# A minibinder on the helical surface of an ArnR1-like domain

The surface covered by the binder is mostly helical, with leucine, valine and tyrosine side chains lying among charged ones. It belongs to an ArnR1-like winged helix-turn-helix domain-containing protein from Candidatus Nitrosocosmicus oleophilus. Nothing here rests on binding measurements; every structure and outcome is computed.

Target sequence: MRQNVVNTIMNHECTNNNNNNPDPVYLKVVIIEPILLTCIDGSSFSEIDRCLQRVVLTSELVLREYIYYLLNSSFISYNGIEKKYFIEPAGLELLEIIYVQVERKIVEYSDLTLKIE

Starting minibinder, 93 residues: PLEGLTPEERRLYEELRRALEEVERNPTAERISRAGQVFKRLVELMKRNGAPSEDIIEVTGEFLRTFRFIPLEFYGLRMKYIREAVRVLKEAQ

Backbone model:
Amino acid sequence: MRQNVVNTIMNHECTNNNNNNPDPVYLKVVIIEPILLTCIDGSSFSEIDRCLQRVVLTSELVLREYIYYLLNSSFISYNGIEKKYFIEPAGLELLEIIYVQVERKIVEYSDLTLKIE
Amino acid sequence: PLEGLTPEERRLYEELRRALEEVERNPTAERISRAGQVFKRLVELMKRNGAPSEDIIEVTGEFLRTFRFIPLEFYGLRMKYIREAVRVLKEAQ
């Protein structure tokens, strides 16, 4: 089942909120991309954390929040027997979108965010 | 693992393994590019030979396990070759 991934806005332009729309979710590419990559072959939480720390310094709390979001949105799943997170087809689609959009930008990768509606 | 590779595929796979080890020890633009190029050649050969999708997926996973650690200094080269690998995975599904 494929989620509708928003036509992604990869810049910092803010949107004007109105009261009729829920707030979008903004995810840092530099955090979400290593998580998704690591989950392609299945990874434990500590393996994901280790991979992320080599790319960007972030707290364990932020990592848990990102994993929680990715799980709830079905971009990844958790196998309790193996104690590993695995990428789902929607996650692989999101990863491809990230690489296509980032390749088209001149902006430093650490500043890019994804807008999920 | 990967027991059905042809002799030519086996040679490229061993070359890929060595190139990936060099990237792990000390990532440089030259080492990253060499590993990426060997990966592309191996996958092209495997596709030409009709290799099973599961073997292509396994080779691609091994490649990605190294490239995910490439630091931001080389992010352009990392992105170039990881994008290729992700396309390979999608095609193999």

The binder meets this surface through its third and fourth helices and the loop between them. Each candidate carries one mutation in the binder and is compared with the parent sequence, meaning the best design up to that point.

## The fourth helix

The first candidate changes Tyr75 to Trp, and the model reports essentially unaltered binding. The tyrosine rests against Tyr109 of the target, while the larger indole also reaches Tyr99 and Val102. Further along the helix, binder Met79 gains target Glu103, but binder Arg83 and Val86 lose target Val100 and Tyr99, respectively. Gains and losses may cancel, and Tyr75 stays.

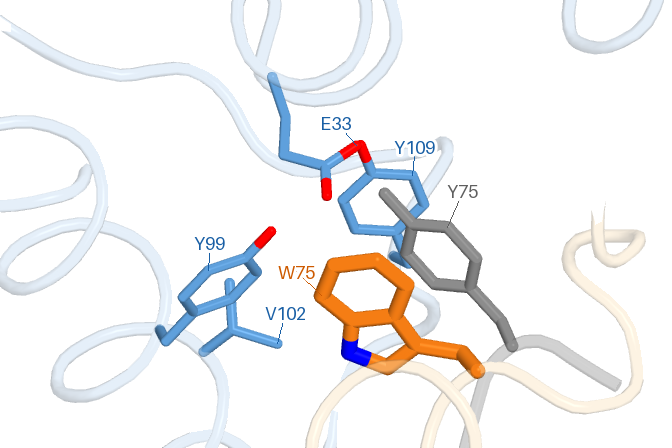
Tyr75 to Trp beside target Tyr99, Val102 and Tyr109, with the old side chain gray, the new one orange and target residues blue. Throughout, dashed lines are the polar contacts of just the one model drawn; the text goes by what most predictions agree on, which may be fewer bonds.

The Met79 to Asn variant should bind far less tightly than the parent sequence. Methionine lies against the target's Tyr99, Val102 and Tyr109, whereas the asparagine variant cannot be placed reliably on the target. The short amide may fail to replace that packing with anything useful, although without a trustworthy structure the cause is uncertain. Met79 is kept.

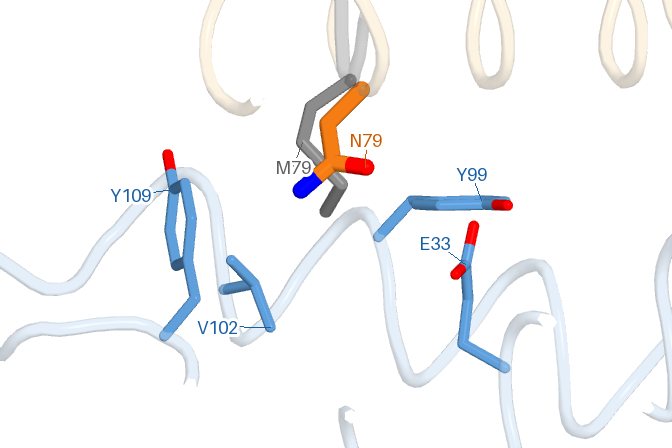
Met79 to Asn, overlaid on the parent's pose, near target Tyr99, Val102 and Tyr109.

Given Val86 to Asn, the candidate is expected to fall far short of the parent sequence. Valine sits among the target's Leu92, Leu95, Glu96 and Tyr99, and after the mutation the model finds no dependable arrangement of the complex. An amide in these largely nonpolar surroundings would probably give up water without finding good hydrogen-bond partners. Valine remains.

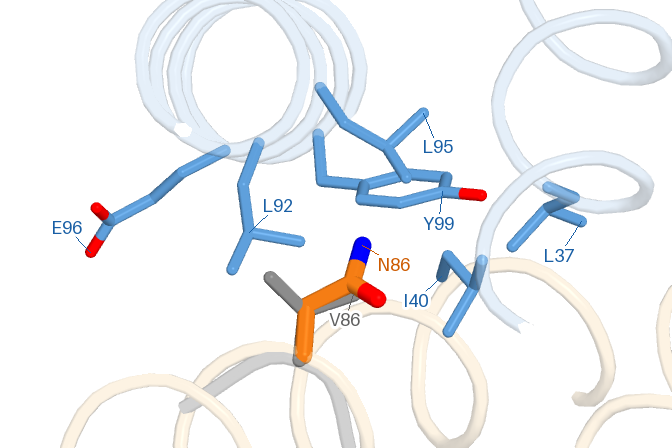
Val86 to Asn, overlaid on the parent's pose, among target Leu92, Leu95, Glu96 and Tyr99.

For Met79 to Ile, the model expects binding to hold. The branched side chain keeps target Tyr99 but no longer reaches Val102 or Tyr109, and binder Val86 loses its own contact with Tyr99. Methionine's full reach thus appears dispensable, but isoleucine offers no advantage and is not adopted.

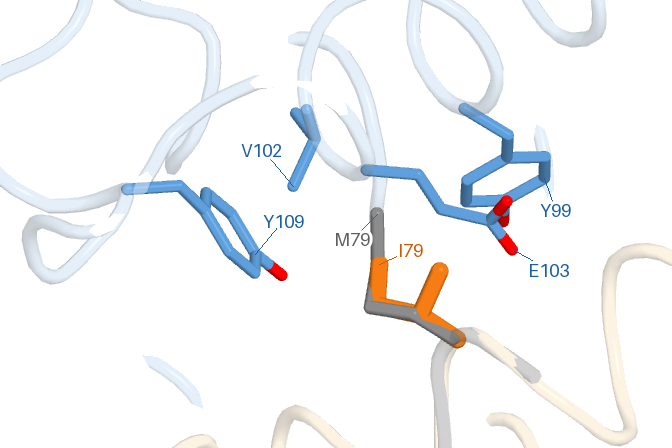
Met79 to Ile near target Tyr99, Val102, Glu103 and Tyr109.

Changing Lys90 to His leaves computed binding about where it was. Lysine leans on the target's Leu92 and Glu96 and forms salt bridges with Glu93 and Glu96, while histidine only grazes Glu93. Elsewhere, binder Arg68 is no longer close to the like charge of target Arg50. The salt bridges may be worth little, as is common for ion pairs exposed to water. Lys90 stays.

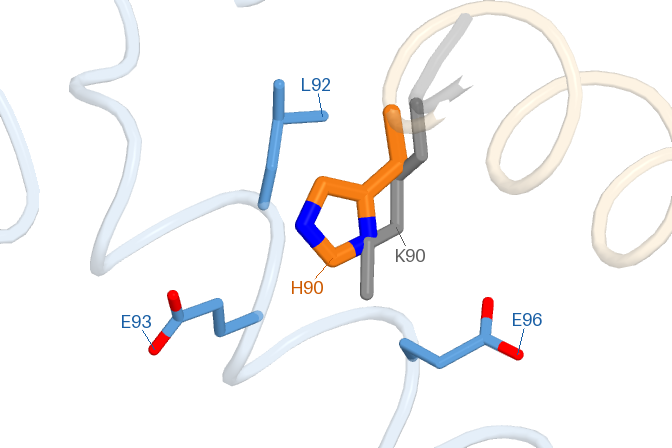
Lys90 to His beside target Leu92, Glu93 and Glu96.

The Lys90 to Glu variant should bind less tightly than the parent sequence. The lysine's packing and salt bridges disappear, and a negative charge now lies near target Glu96. Since histidine loses the same interactions without penalty, repulsion is the likelier cause. The mutation is discarded.

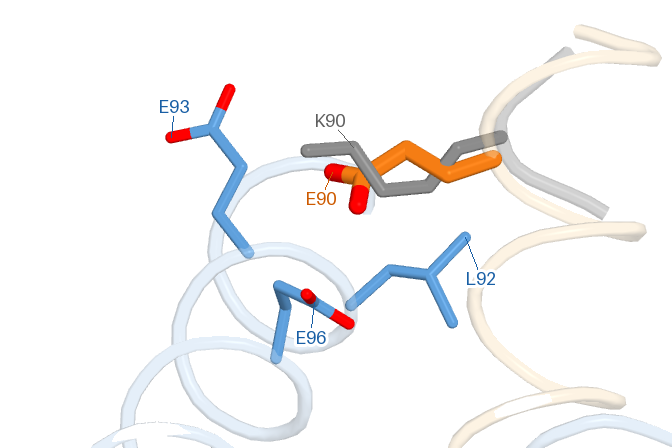
Lys90 to Glu beside target Leu92, Glu93 and Glu96.

## The third helix and the adjoining loop

With Arg68 to Phe, in the third helix, predicted binding falls short of the parent's. Arginine lies along the target's Leu37, Thr38 and Cys51, despite the nearby positive charge of Arg50. Phenylalanine removes that charge conflict, yet the variant's placement on the target becomes uncertain. A rigid ring may fit poorly where a long, flexible side chain can adapt. Arg68 is retained.

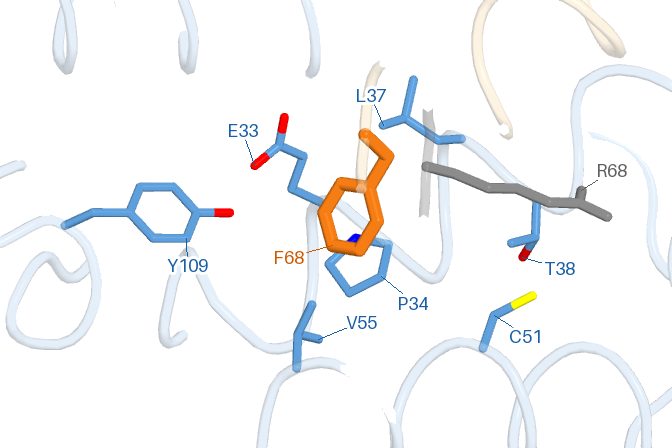
Arg68 to Phe near target Leu37, Thr38 and Cys51.

For Leu72 to Lys, in the loop, the model expects binding to rise sharply. Leucine contacts the target's Val30 and Val55; lysine leaves both and merely brushes Glu108. Elsewhere, binder Leu64 gains target Ile40, binder Met79 gains target Glu103, and binder Leu89 gains target Leu92. Binder Arg68 gives up its packing on target Thr38 and Cys51, though it hydrogen-bonds to Thr38, and it is no longer close to Arg50.

The faint contact with Glu108 hardly explains so large a gain, which may instead reflect the helices settling differently. This candidate becomes the parent sequence.

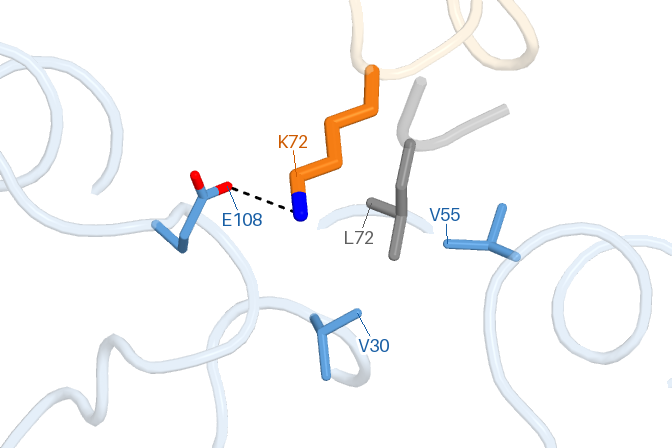
Leu72 to Lys with target Val30, Val55 and Glu108.

The model reports virtually unchanged binding for Arg65 to Lys, in the third helix. Both residues form a salt bridge with Asp41 in a target loop, and lysine also packs against it. Either positive side chain seems to serve, so Arg65 stays.

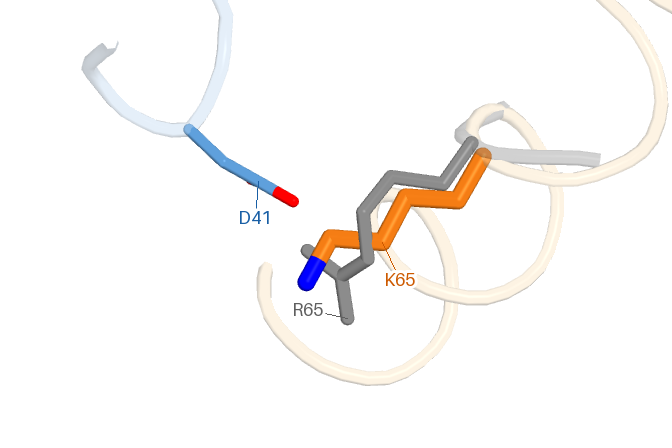
Arg65 to Lys beside target Asp41.

The Arg68 to Lys variant should bind less tightly than the parent sequence. Like arginine, lysine touches target Leu37 and hydrogen-bonds to Thr38, while binder Met79 trades target Glu103 for Tyr109. These contacts do not explain the decline, although positive charge alone is evidently insufficient in the model. Arginine is kept.

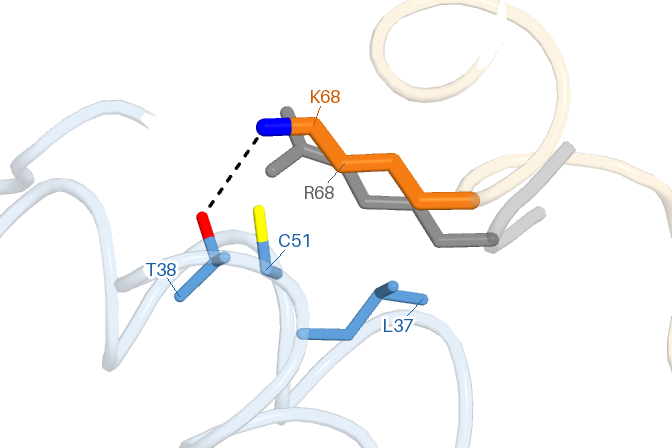
Arg68 to Lys near target Leu37, Thr38 and Cys51.

Given Phe69 to Arg, at the next position in the helix, the candidate is expected to trail the parent sequence. The phenyl ring lies against the target's Cys51 and Arg54. Arginine loses Cys51 and, although it still touches Arg54, brings a like charge close to it. Binder Met79 again exchanges target Glu103 for Tyr109. Repulsion and lost packing plausibly both contribute, and Phe69 remains.

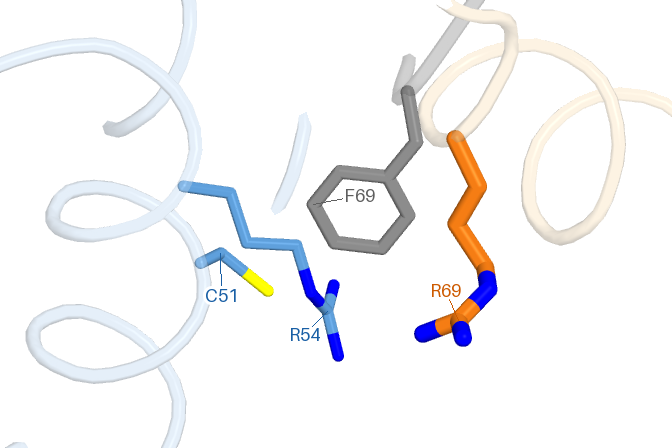
Phe69 to Arg beside target Cys51 and Arg54.

For Lys72 to His, the model expects binding to fall steeply. The loop residue exchanges its light touch on target Glu108 for packing against Tyr109, while binder Met79 and Leu89 lose target Glu103 and Leu92, respectively. Both leucine and histidine pack on the target from this position, and both fare much worse than lysine. A flexible, charged side chain may leave the helices freer to seat themselves. Lys72 stays.

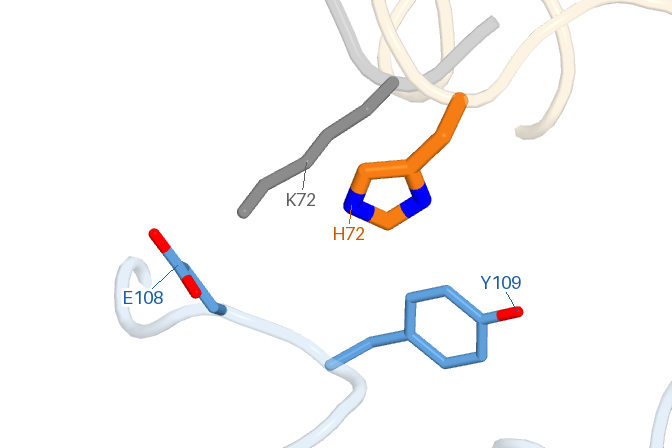
Lys72 to His near target Glu108 and Tyr109.

Model output for Arg68 to Pro shows severely impaired binding. Proline still touches target Leu37 but loses the hydrogen bond to Thr38. Binder Leu64 gains target Leu37 and binder Phe69 gains target Pro34 and Thr38, while binder Ile82 loses Leu37. Proline lacks a backbone amide hydrogen and may distort the third helix, which would fit this rearrangement. It is not carried forward.

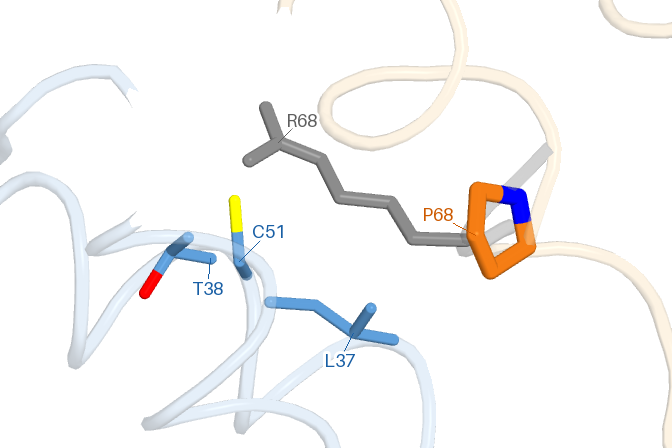
Arg68 to Pro near target Leu37, Thr38 and Cys51.

The Phe69 to Tyr variant should bind more weakly than the parent sequence. Either ring lies against target Cys51 and Arg54; binder Arg68 adds packing on target Thr38, and binder Met79 loses target Glu103. The contacts offer no clear explanation, though the added hydroxyl may be awkward to accommodate. Phenylalanine is retained.

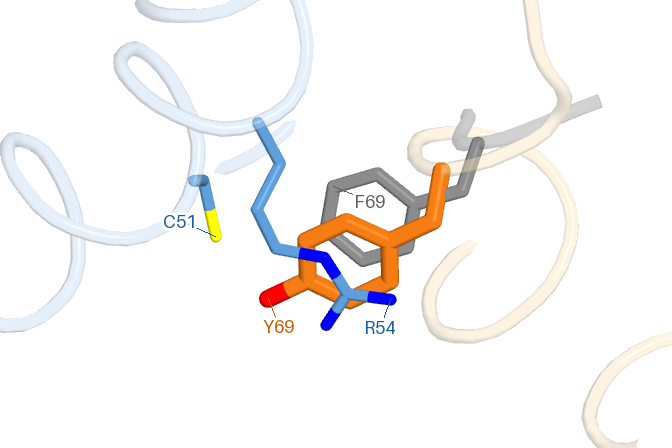
Phe69 to Tyr beside target Cys51 and Arg54.

## The Tyr109 region and the margins of the third helix

Given Met79 to Asp, in the fourth helix, the candidate is expected to surpass the parent sequence. Methionine at this stage contacts the target's Tyr99, Val102 and Glu103. Aspartate keeps Tyr99, packs against Tyr109 and hydrogen-bonds to it, and binder Arg78 gains a hydrogen bond to the same tyrosine. These bonds appear to outweigh the approach to negatively charged target Glu33.

A carboxylate accepts hydrogen bonds more strongly than an amide, which may explain the contrast with asparagine. That mutation, however, is modelled with Leu72 present, so the comparison is indirect. The Asp79 candidate becomes the parent sequence.

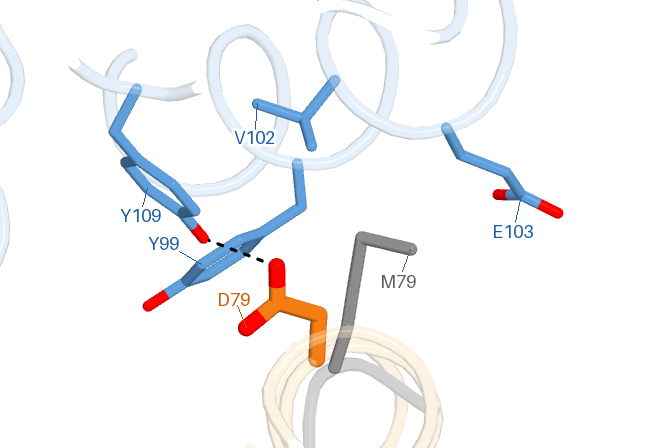
Met79 to Asp near target Tyr99, Val102, Glu103 and Tyr109.

For Gly61 to Arg, in the third helix, the model expects binding to hold. Glycine scarcely meets target Asp41, whereas arginine hydrogen-bonds to the backbone of Ile40, and binder Val86 gains target Leu95. The cost of ordering a long side chain may offset these additions. Gly61 stays.

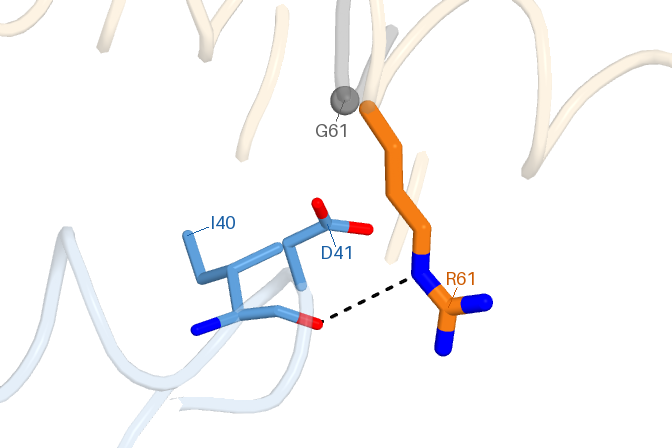
Gly61 to Arg near target Ile40 and Asp41.

Computed binding is about the same for Ile70 to Val, in the loop. Neither residue makes lasting contact with the target, so removing one carbon probably matters little to the interface. Ile70 is kept.

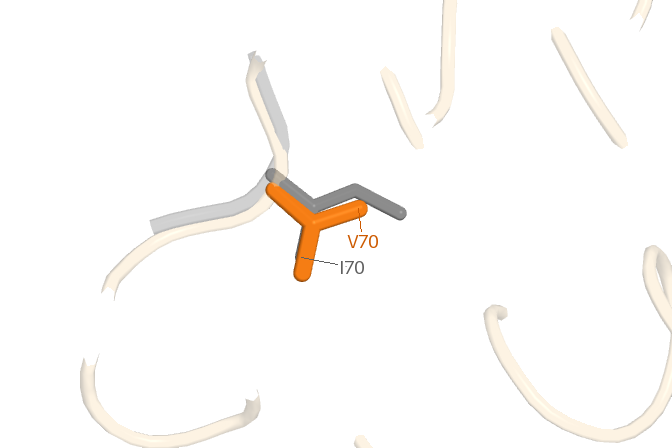
Ile70 to Val, with no target residue close enough to be drawn.

## The assembled interface

The best design carries Leu72 to Lys and Met79 to Asp. It is predicted to bind far better than the starting minibinder, and its interface is modelled with confidence.

Final sequence: PLEGLTPEERRLYEELRRALEEVERNPTAERISRAGQVFKRLVELMKRNGAPSEDIIEVTGEFLRTFRFIPKEFYGLRDKYIREAVRVLKEAQ

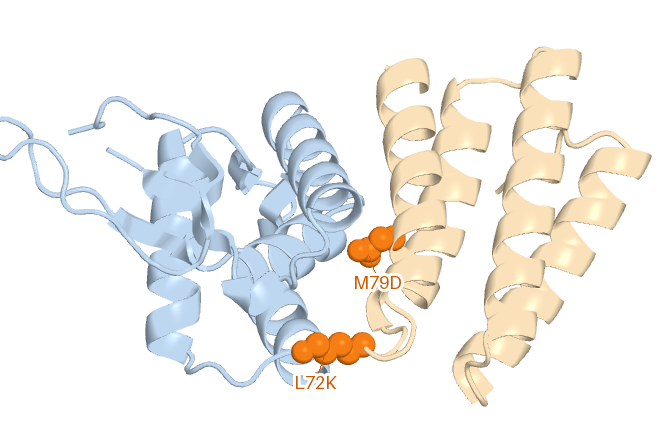
The final complex, with the target pale blue, the binder pale orange and side chains that differ from the start as orange spheres.

The predictions favor a nonpolar center, with binder Val86 against target Leu92 and binder Phe69 against target Cys51 and Arg54. Binder Leu64, Ile82 and Leu89 extend this packing over the target's Leu37, Ile40, Leu92 and Tyr99. Binder Arg78 and Arg83 pair with target Glu33 and Glu103, though none of these supporting positions is tested by mutation.

Elsewhere on the binder, the model prefers arginine at 68, lysine at 72 and, alongside that lysine, aspartate at 79 to hydrogen-bond with target Tyr109. It accepts either arginine or lysine at 65, either tyrosine or tryptophan at 75, and either lysine or histidine at 90. It disfavors asparagine at 79 or 86, glutamate at 90, arginine or tyrosine at 69, leucine or histidine at 72, and every replacement tried at 68, especially proline. Extra contacts alone do not reliably improve predicted binding to this surface.